Researcher: The target is glycine cleavage system protein H from Nocardia thailandica.

Target sequence: MPADLQYTKDHLWVRTEPQGSVTIGITDYGQQLLGDIVELVLPSIGAPVQAGSTGFEVSAVAGYRSFDAPVDGAVAETNPEAFRSPGAVDESPYDTWLLRVEPWCPLTGLLGAAEYQALVEADSRV

Starting minibinder sequence: MSRDQRRIERLKRELKRRFPETREVIESGETAEEQALALLKWLAEEGDFKLEEDREMVRRVYNLGMNEGFSERQTKVAHAVVLYMLRRQ

A model of the two together, with the target as the first chain:
Amino acid sequence: MPADLQYTKDHLWVRTEPQGSVTIGITDYGQQLLGDIVELVLPSIGAPVQAGSTGFEVSAVAGYRSFDAPVDGAVAETNPEAFRSPGAVDESPYDTWLLRVEPWCPLTGLLGAAEYQALVEADSRV
Amino acid sequence: MSRDQRRIERLKRELKRRFPETREVIESGETAEEQALALLKWLAEEGDFKLEEDREMVRRVYNLGMNEGFSERQTKVAHAVVLYMLRRQ
């Protein structure tokens, strides 16, 4: 997993861009738990999102899963290539961003790579 | 013209087309940032929100822009928030 990203307990990766926007995708481990992704249900540009509330949904072979937004803000952009070809998330999860958020609150509660790796190791041993 | 400037212009055209009442609000500002702030303020005050949480979010975005200013990208997002909220009324 990339050392320069932040992570959530729900298996999202988060990249703060130099200009302050936040780019979000699903981690490799998160994709493995989902299985083959069939459809991404992404929010509309301009939609508000709140940390701890549903940000987007994924349809996978095992069923639907919602992911909470990792930050408070408004959706600035969604990735049309990921929307058209969700299998790109399966193949290259860290190169396949899903949405960008313009945050209106400071980011809090995100994990560094070492913390996230420890979480994945603990989870995968069960 | 930057990519964000082009997107702002598309958003303003869509707003005026779908919600003609926004035309005068947009025209009251000289810059895209001023126009976004005018739209947010007008929407917070005059909007017909089903959920008061949505009005409070629009107020929060407005206050952020008034206190901190909006970058060009933030200006684009502010116009998109206005369009999103109007579509849901």
């Amino acid at each position: 997993m990339p050392a320069d990203l932040q992570y959530t307990k729900d298996h999202l990766w988060v990249r703060t861009e130099p200009q302050g926007s936040v780019t979000i995708g699903i981690t490799d481990y998160g994709q493995q738990l989902l299985g083959d992704i069939v459809e991404l249900v992404l929010p509309s540009i301009g939609a508000p999102v709140q940390a701890g509330s549903t940000g987007f949904e994924v349809s996978a072979v095992a069923g639907y899963r919602s992911f909470d937004a990792p930050v408070d803000g408004a959706v600035a952009e969604t990735n049309p290539e990921a929307f058209r070809s969700p299998g790109a998330v399966d193949e290259s999860p860290y190169d396949t961003w899903l949405l960008r958020v313009e945050p209106w609150c400071p980011l809090t509660g995100l994990l560094g790579a070492a913390e996230y790796q420890a979480l994945v190791e603990a989870d995968s041993r069960v | 013209m930057s990519r964000d400037q082009r997107r702002i212009e598309r958003l303003k055209r869509e707003l005026k087309r779908r919600f003609p009442e926004t035309r005068e609000v947009i025209e009251s500002g000289e810059t895209a940032e001023e126009q976004a702030l005018a739209l947010l303020k007008w929407l917070a005050e005059e909007g017909d929100f089903k959920l008061e949480e949505d009005r409070e979010m629009v107020r929060r975005v407005y206050n952020l822009g008034m206190n901190e200013g909006f970058s060009e990208r933030q200006t684009k997002v502010a116009h998109a928030v206005v369009l999103y909220m109007l579509r849901r009324q």

Modeller: Every structure and binding effect here is a computed prediction, not a measurement.

Researcher: Is the predicted effect of the binder mutation R73Y on affinity positive, negative, or null?

Modeller: Negative. Arg73, on binder helix 5, lies against the target's Gln19 and Ser21, hydrogen-bonds to the Gln19 backbone and forms a salt bridge with Glu102. With tyrosine, the binder has no reliable placement, perhaps because this design depends on that charge pair. The starting design remains the parent sequence.

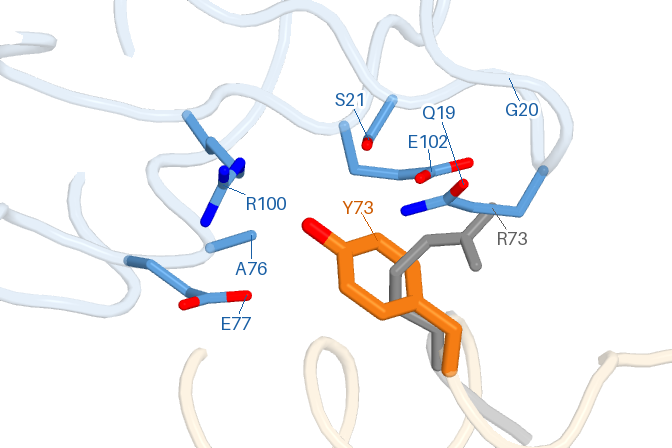
R73Y, with the old side chain gray, the new one orange, and target residues including Gln19, Ser21 and Glu102 blue. The close-ups each come from a single predicted structure, whose polar contacts are dashed; only those that persist from model to model count as bonds in the text.

Researcher: Say whether A80T/V81M raises predicted binding.

Modeller: It doesn't; it lowers it sharply. On binder helix 5, Ala80 rests against target Ile45, and Val81 against target Gly46. Both mutations add bulk, and no clear binding mode emerges. Crowding against this target strand is plausible, though either mutation could be responsible.

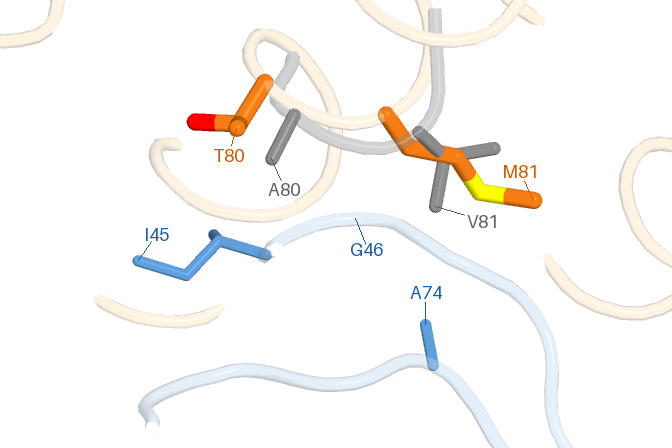
A80T/V81M beside target Ile45, Gly46 and Ala74.

Researcher: Might the Y84K candidate be expected to bind the target more poorly?

Modeller: Yes, far poorer binding is expected. Tyr84, on binder helix 5, covers the target's Ser44, Gly46, Ala47 and Pro48. With lysine, the complex becomes uncertain. A broad ring probably suits this stretch of small residues better than a flexible, charged chain.

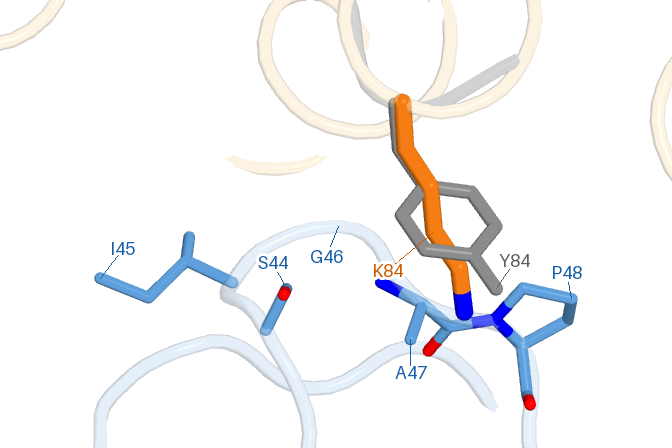
Y84K laid onto the earlier design's pose, near target Ser44, Gly46, Ala47 and Pro48.

Researcher: Is the modelled effect of E33R/L51S on affinity positive, negative, or null?

Modeller: Positive, and this candidate becomes the parent sequence. Binder position 33 is on helix 3 and position 51 is in a loop, and neither keeps a lasting contact with the target before or after. Elsewhere, binder Arg60 now leans on target Trp104. The contacts don't explain the gain directly, and neither mutation can be credited alone.

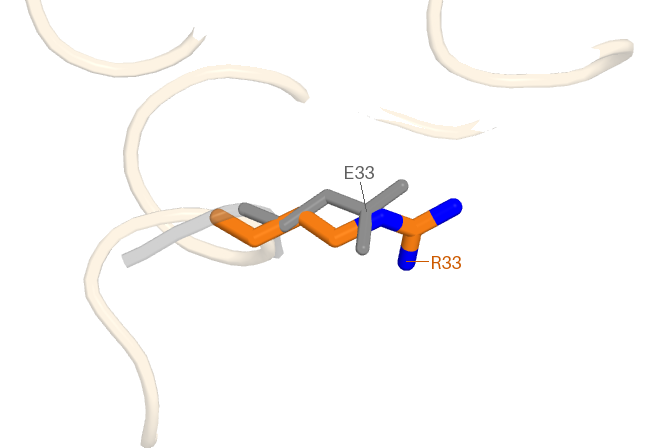
E33R, with no target residue close enough to be drawn.

Researcher: Say whether R73E raises computed binding.

Modeller: It doesn't; it lowers it greatly. Binder Arg73 still bonds to the target's Gln19 backbone and pairs with Glu102, whereas the glutamate candidate cannot be placed with confidence. Reversing the charge probably turns attraction to Glu102 into repulsion.

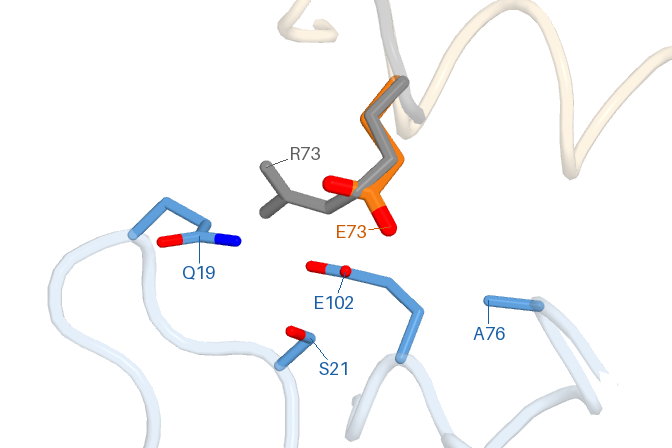
R73E with target Gln19, Ser21, Ala76 and Glu102.

Researcher: Might M57Y be expected to weaken binding?

Modeller: No; this candidate should bind far better, and it becomes the parent sequence. Met57, on binder helix 4, sits against target Pro48 and Trp104. Tyrosine keeps those contacts and adds hydrogen bonds to the target's Trp104 and Gly73 backbone. Trp104 also gains contact with binder Val77 while losing binder Arg60. The likely advantage is a ring that preserves the nonpolar packing while bringing a hydroxyl to polar partners.

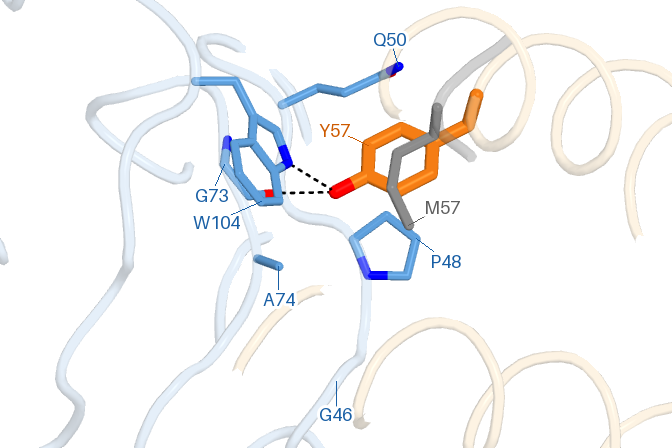
M57Y among target Pro48, Gly73, Ala74 and Trp104.

Researcher: Is the predicted effect of A80E/V81I positive, negative, or null?

Modeller: Strongly negative. In the parent sequence, Ala80 only grazes target Ile45 and Gly46, while Val81 rests on Gly46. The candidate docks differently, with both new side chains against the target's Val61 and binder Glu80 near the like charge of target Asp36. The larger residues may fit the original site poorly, but their effects can't be separated.

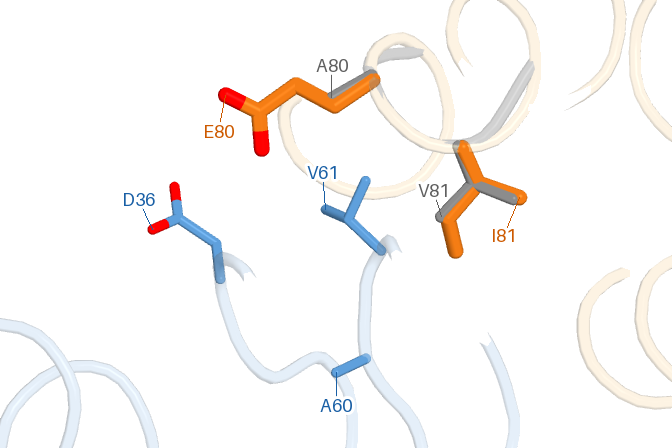
A80E/V81I, with the old binder laid onto the new pose, near target Asp36, Ala60 and Val61.

Researcher: Say whether R73Y raises predicted binding in the current parent sequence.

Modeller: It does, and it is carried forward. In this background, binder Arg73 merely touches target Gln19 and Glu102, without its earlier hydrogen bond or salt bridge. Tyrosine spreads across the target's Gln19, Ser21, Ala76 and Glu102, and hydrogen-bonds to Glu77. The same mutation is unfavorable in the starting design. With E33R/L51S/M57Y present, the binder may sit so that arginine contributes less and the ring fits better.

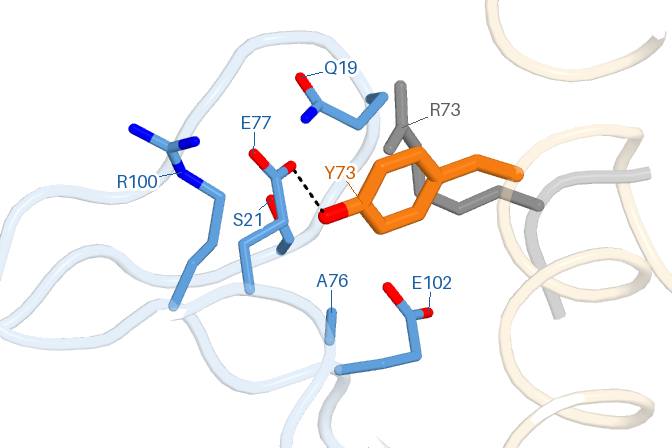
R73Y with target Gln19, Ser21, Ala76, Glu77 and Glu102.

Researcher: Might the V81I/M85F candidate be expected to bind more poorly?

Modeller: Yes, much poorer binding is expected. Val81 and Met85, on binder helix 5, normally meet target Gly46 and Pro48, respectively. The binder now shifts, so that Ile81 lies on the target's Val61 and Phe85 just brushes the target's Val61 and Ala62. Both candidates containing V81I move, which casts suspicion on isoleucine without isolating it.

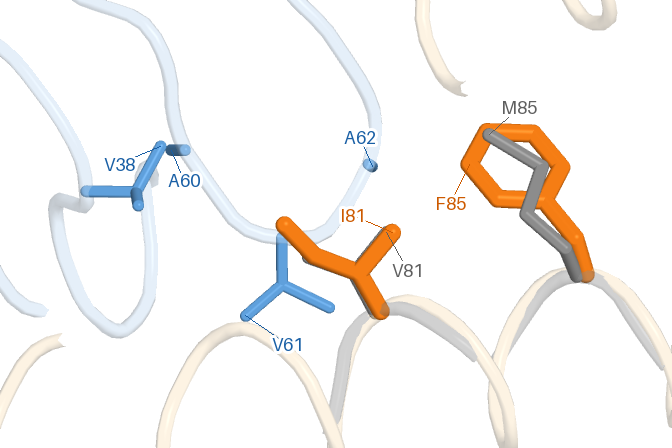
V81I/M85F, with the old binder laid onto the new pose, near target Val61 and Ala62.

Researcher: Is the computed effect of Y73L/Y84S on affinity positive, negative, or null?

Modeller: Negative, by a wide margin. Leucine cannot make binder Tyr73's hydrogen bond to target Glu77, and serine is too small to match binder Tyr84's reach from target Ser44 to Pro48. No dependable complex is predicted. Removing both rings probably strips support from both ends of helix 5's binding face.

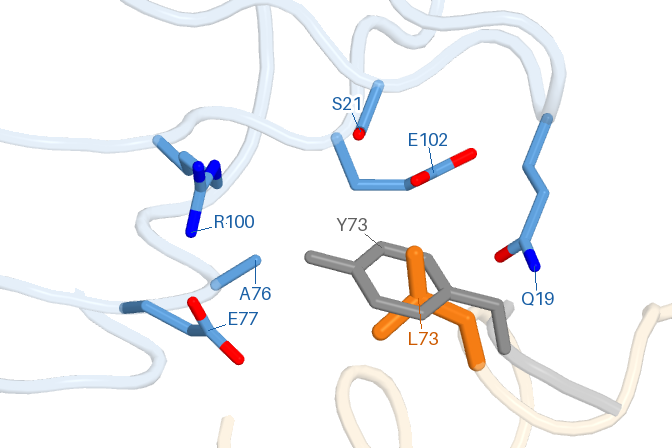
Y73L near target Gln19, Ser21, Glu77 and Glu102.

Researcher: Say whether L64Y raises modelled binding.

Modeller: It doesn't; predicted binding is about flat, so the parent sequence keeps Leu64. Either side chain reaches target Trp104 from binder helix 4. With tyrosine, binder Phe70 and Gln74 also meet Trp104, and binder Tyr57 bonds to the target's Ala74 backbone. In exchange, Tyr57 loses its packing against Trp104, binder Tyr73 leaves target Glu102, and a salt bridge from binder Arg60 to target Asp72 disappears. The gains and losses seem to cancel.

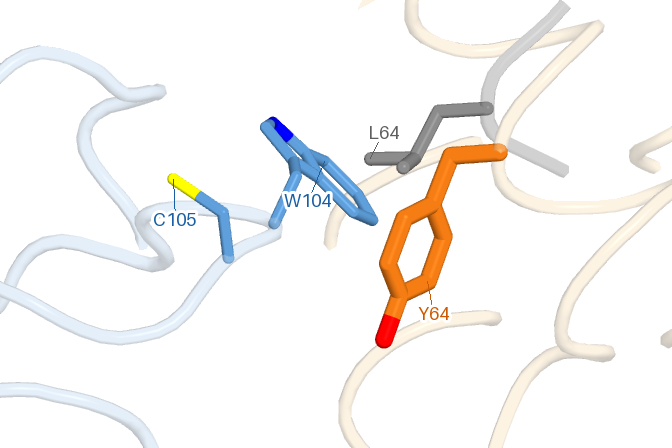
L64Y beside target Trp104 and Cys105.

Researcher: Might Y57N be expected to give poorer binding?

Modeller: Yes, it should bind far more poorly. Binder Asn57 still touches target Pro48 and Trp104, but lacks tyrosine's hydrogen bonds to Trp104 and the Gly73 backbone. Binder Arg60, Leu64 and Tyr73 also lose target Asp72, Trp104 and Gln19, respectively. A new hydrogen bond from binder Glu53 to target Gln50 and contact between Arg60 and Trp104 don't make up for it. Polarity alone appears insufficient without tyrosine's reach.

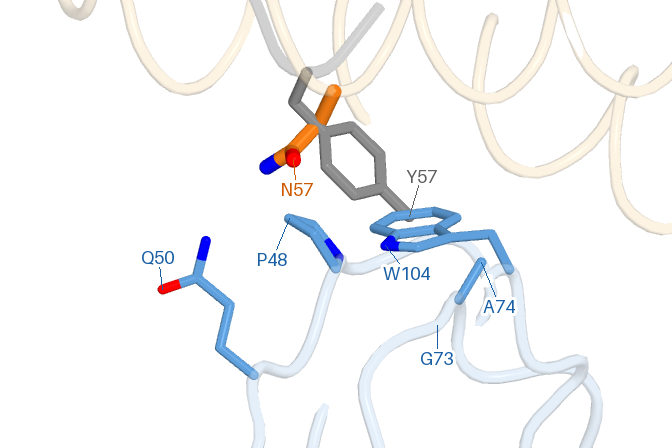
Y57N with target Pro48, Gln50, Gly73 and Trp104.

Researcher: Is the predicted effect of Y73F/Q74Y positive, negative, or null?

Modeller: Heavily negative. Phenylalanine lacks the hydroxyl that binder Tyr73 offers target Glu77. Next door on helix 5, the other mutation replaces Gln74, which touches and hydrogen-bonds to target Glu102, with a bulky ring. The binder's position becomes unclear, and lost hydrogen bonds, crowding or both could be the cause.

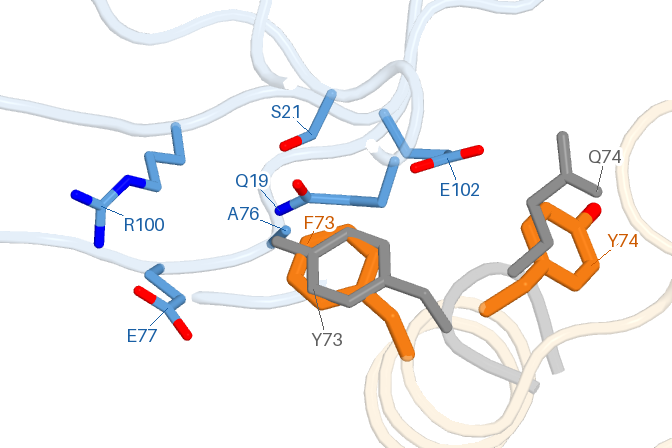
Y73F/Q74Y near target Gln19, Glu77 and Glu102.

Researcher: Say whether Y73E/V81A raises expected binding.

Modeller: It doesn't; it lowers it steeply. Binder Glu73 still touches target Gln19 and Glu102, but gives up Ser21, Ala76 and the bond to Glu77, while binder Ala81 hardly reaches target Gly46. Binder Gln74 trades its hydrogen bond with Glu102 for one to the target's Pro103 backbone and joins binder Phe70 against target Trp104. Binder Arg60 loses its salt bridge. An acid among target glutamates and thinner packing at position 81 may both contribute.

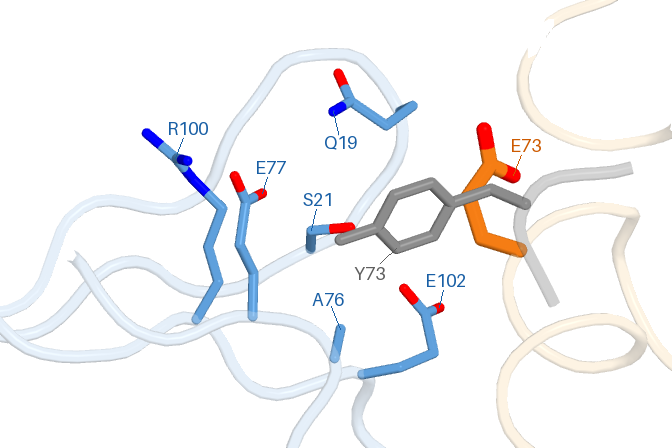
Y73E among target Gln19, Ala76, Glu77 and Glu102.

Researcher: Might the V81F candidate be expected to bind more poorly?

Modeller: Yes, a large loss is expected. Binder Val81 lies directly on target Gly46, and phenylalanine leaves no convincing docked arrangement. Glycine has no side chain, so the binder is meeting backbone here, and a large ring probably holds the helix too far away.

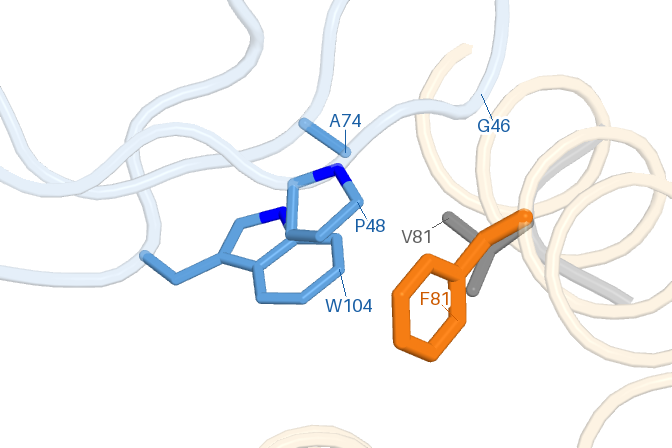
V81F near target Gly46, Pro48, Ala74 and Trp104.

Researcher: Is the modelled effect of Y73M on affinity positive, negative, or null?

Modeller: Strongly negative. Binder Met73 retains only target Glu102, losing Gln19, Ser21, Ala76 and the hydrogen bond to Glu77. The salt bridge between binder Arg60 and target Asp72 goes too. A flexible, nonpolar chain apparently cannot replace tyrosine's flat face and polar tip.

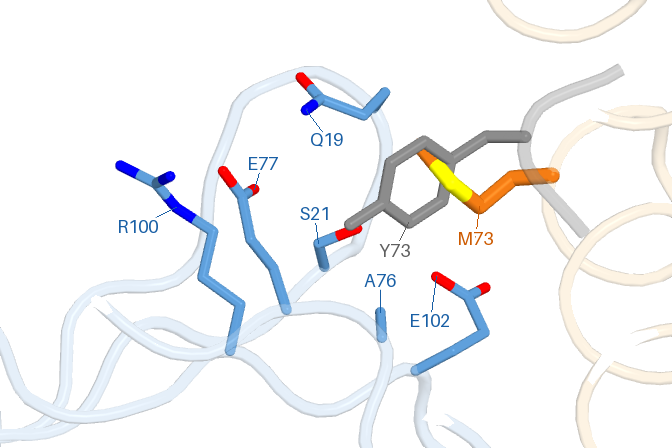
Y73M with target Gln19, Ser21, Ala76, Glu77 and Glu102.

Researcher: Say whether Y57K/V77L raises predicted binding.

Modeller: It doesn't; it lowers it a great deal. Lysine removes the ring and hydroxyl with which binder Tyr57 engages target Pro48, Gly73 and Trp104. Leucine enlarges Val77, which sits on binder helix 5 among target Ala76, Glu102 and Trp104. The resulting complex is too uncertain to interpret. Given Y57N, losing tyrosine is a likely contributor, but leucine's share is unknown.

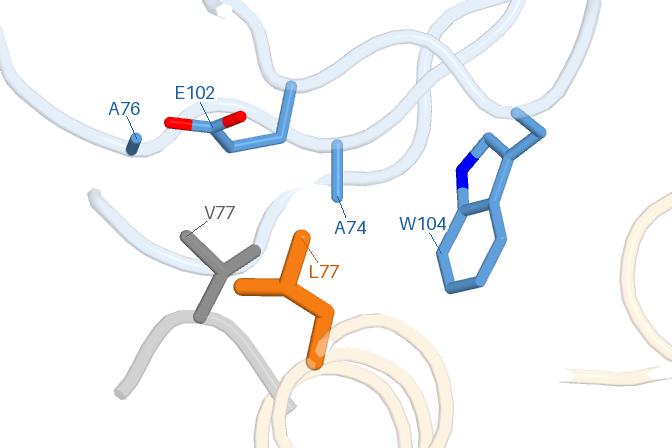
V77L beside target Ala76, Glu102 and Trp104.

Researcher: Might V61L be expected to weaken binding?

Modeller: Yes, far weaker binding is expected. The binder's Val61, on helix 4, nestles against target Trp104, and with leucine no trustworthy placement is found. Both residues are hydrophobic, so shape is the likely issue: leucine extends farther and may crowd the tryptophan.

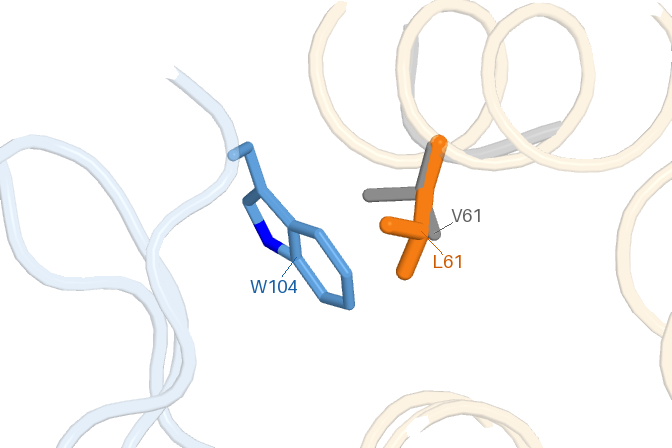
V61L laid onto the earlier design's pose, beside target Trp104.

Researcher: Which design is best overall?

Modeller: The one carrying E33R/L51S/M57Y/R73Y. It is predicted to bind far better than the start, with a confidently modelled interface.

Final sequence: MSRDQRRIERLKRELKRRFPETREVIESGETAREQALALLKWLAEEGDFKSEEDREYVRRVYNLGMNEGFSEYQTKVAHAVVLYMLRRQ

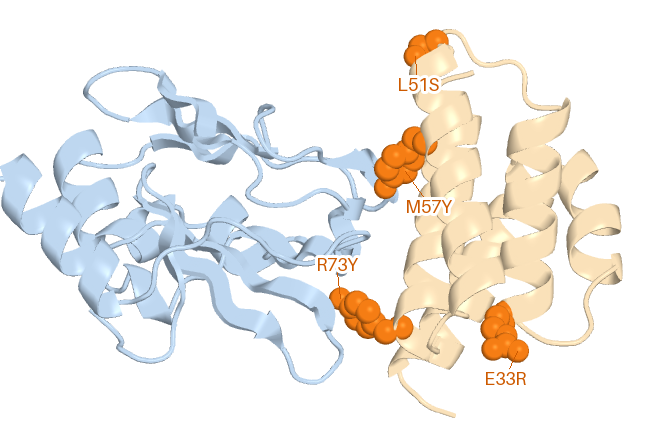
The whole final complex, with the target pale blue, the binder pale orange, and the E33R/L51S/M57Y/R73Y side chains as orange spheres.

Researcher: What does this target want from a binder?

Modeller: The predictions favor an interface on binder helices 4 and 5, built around tyrosines. Tyr57 packs against target Pro48 and Trp104 while hydrogen-bonding to Trp104 and the Gly73 backbone. Tyr84 covers the target from Ser44 to Pro48. Tyr73 combines broad packing with a bond to target Glu77, though it is favored over arginine only in the background that includes E33R/L51S/M57Y.

Around these, they favor compact valines at binder positions 61 and 81, facing target Trp104 and Gly46. The best design also keeps nonpolar Val77 and Met85, with Gln74 bonding to target Glu102 and Arg60 pairing with target Asp72, although no candidate isolates those residues. Binder position 64 accepts leucine or tyrosine.

The predictions argue against extra bulk at binder positions 61 and 81, negative charge at 73, and replacing the interface tyrosines with shorter or more flexible side chains.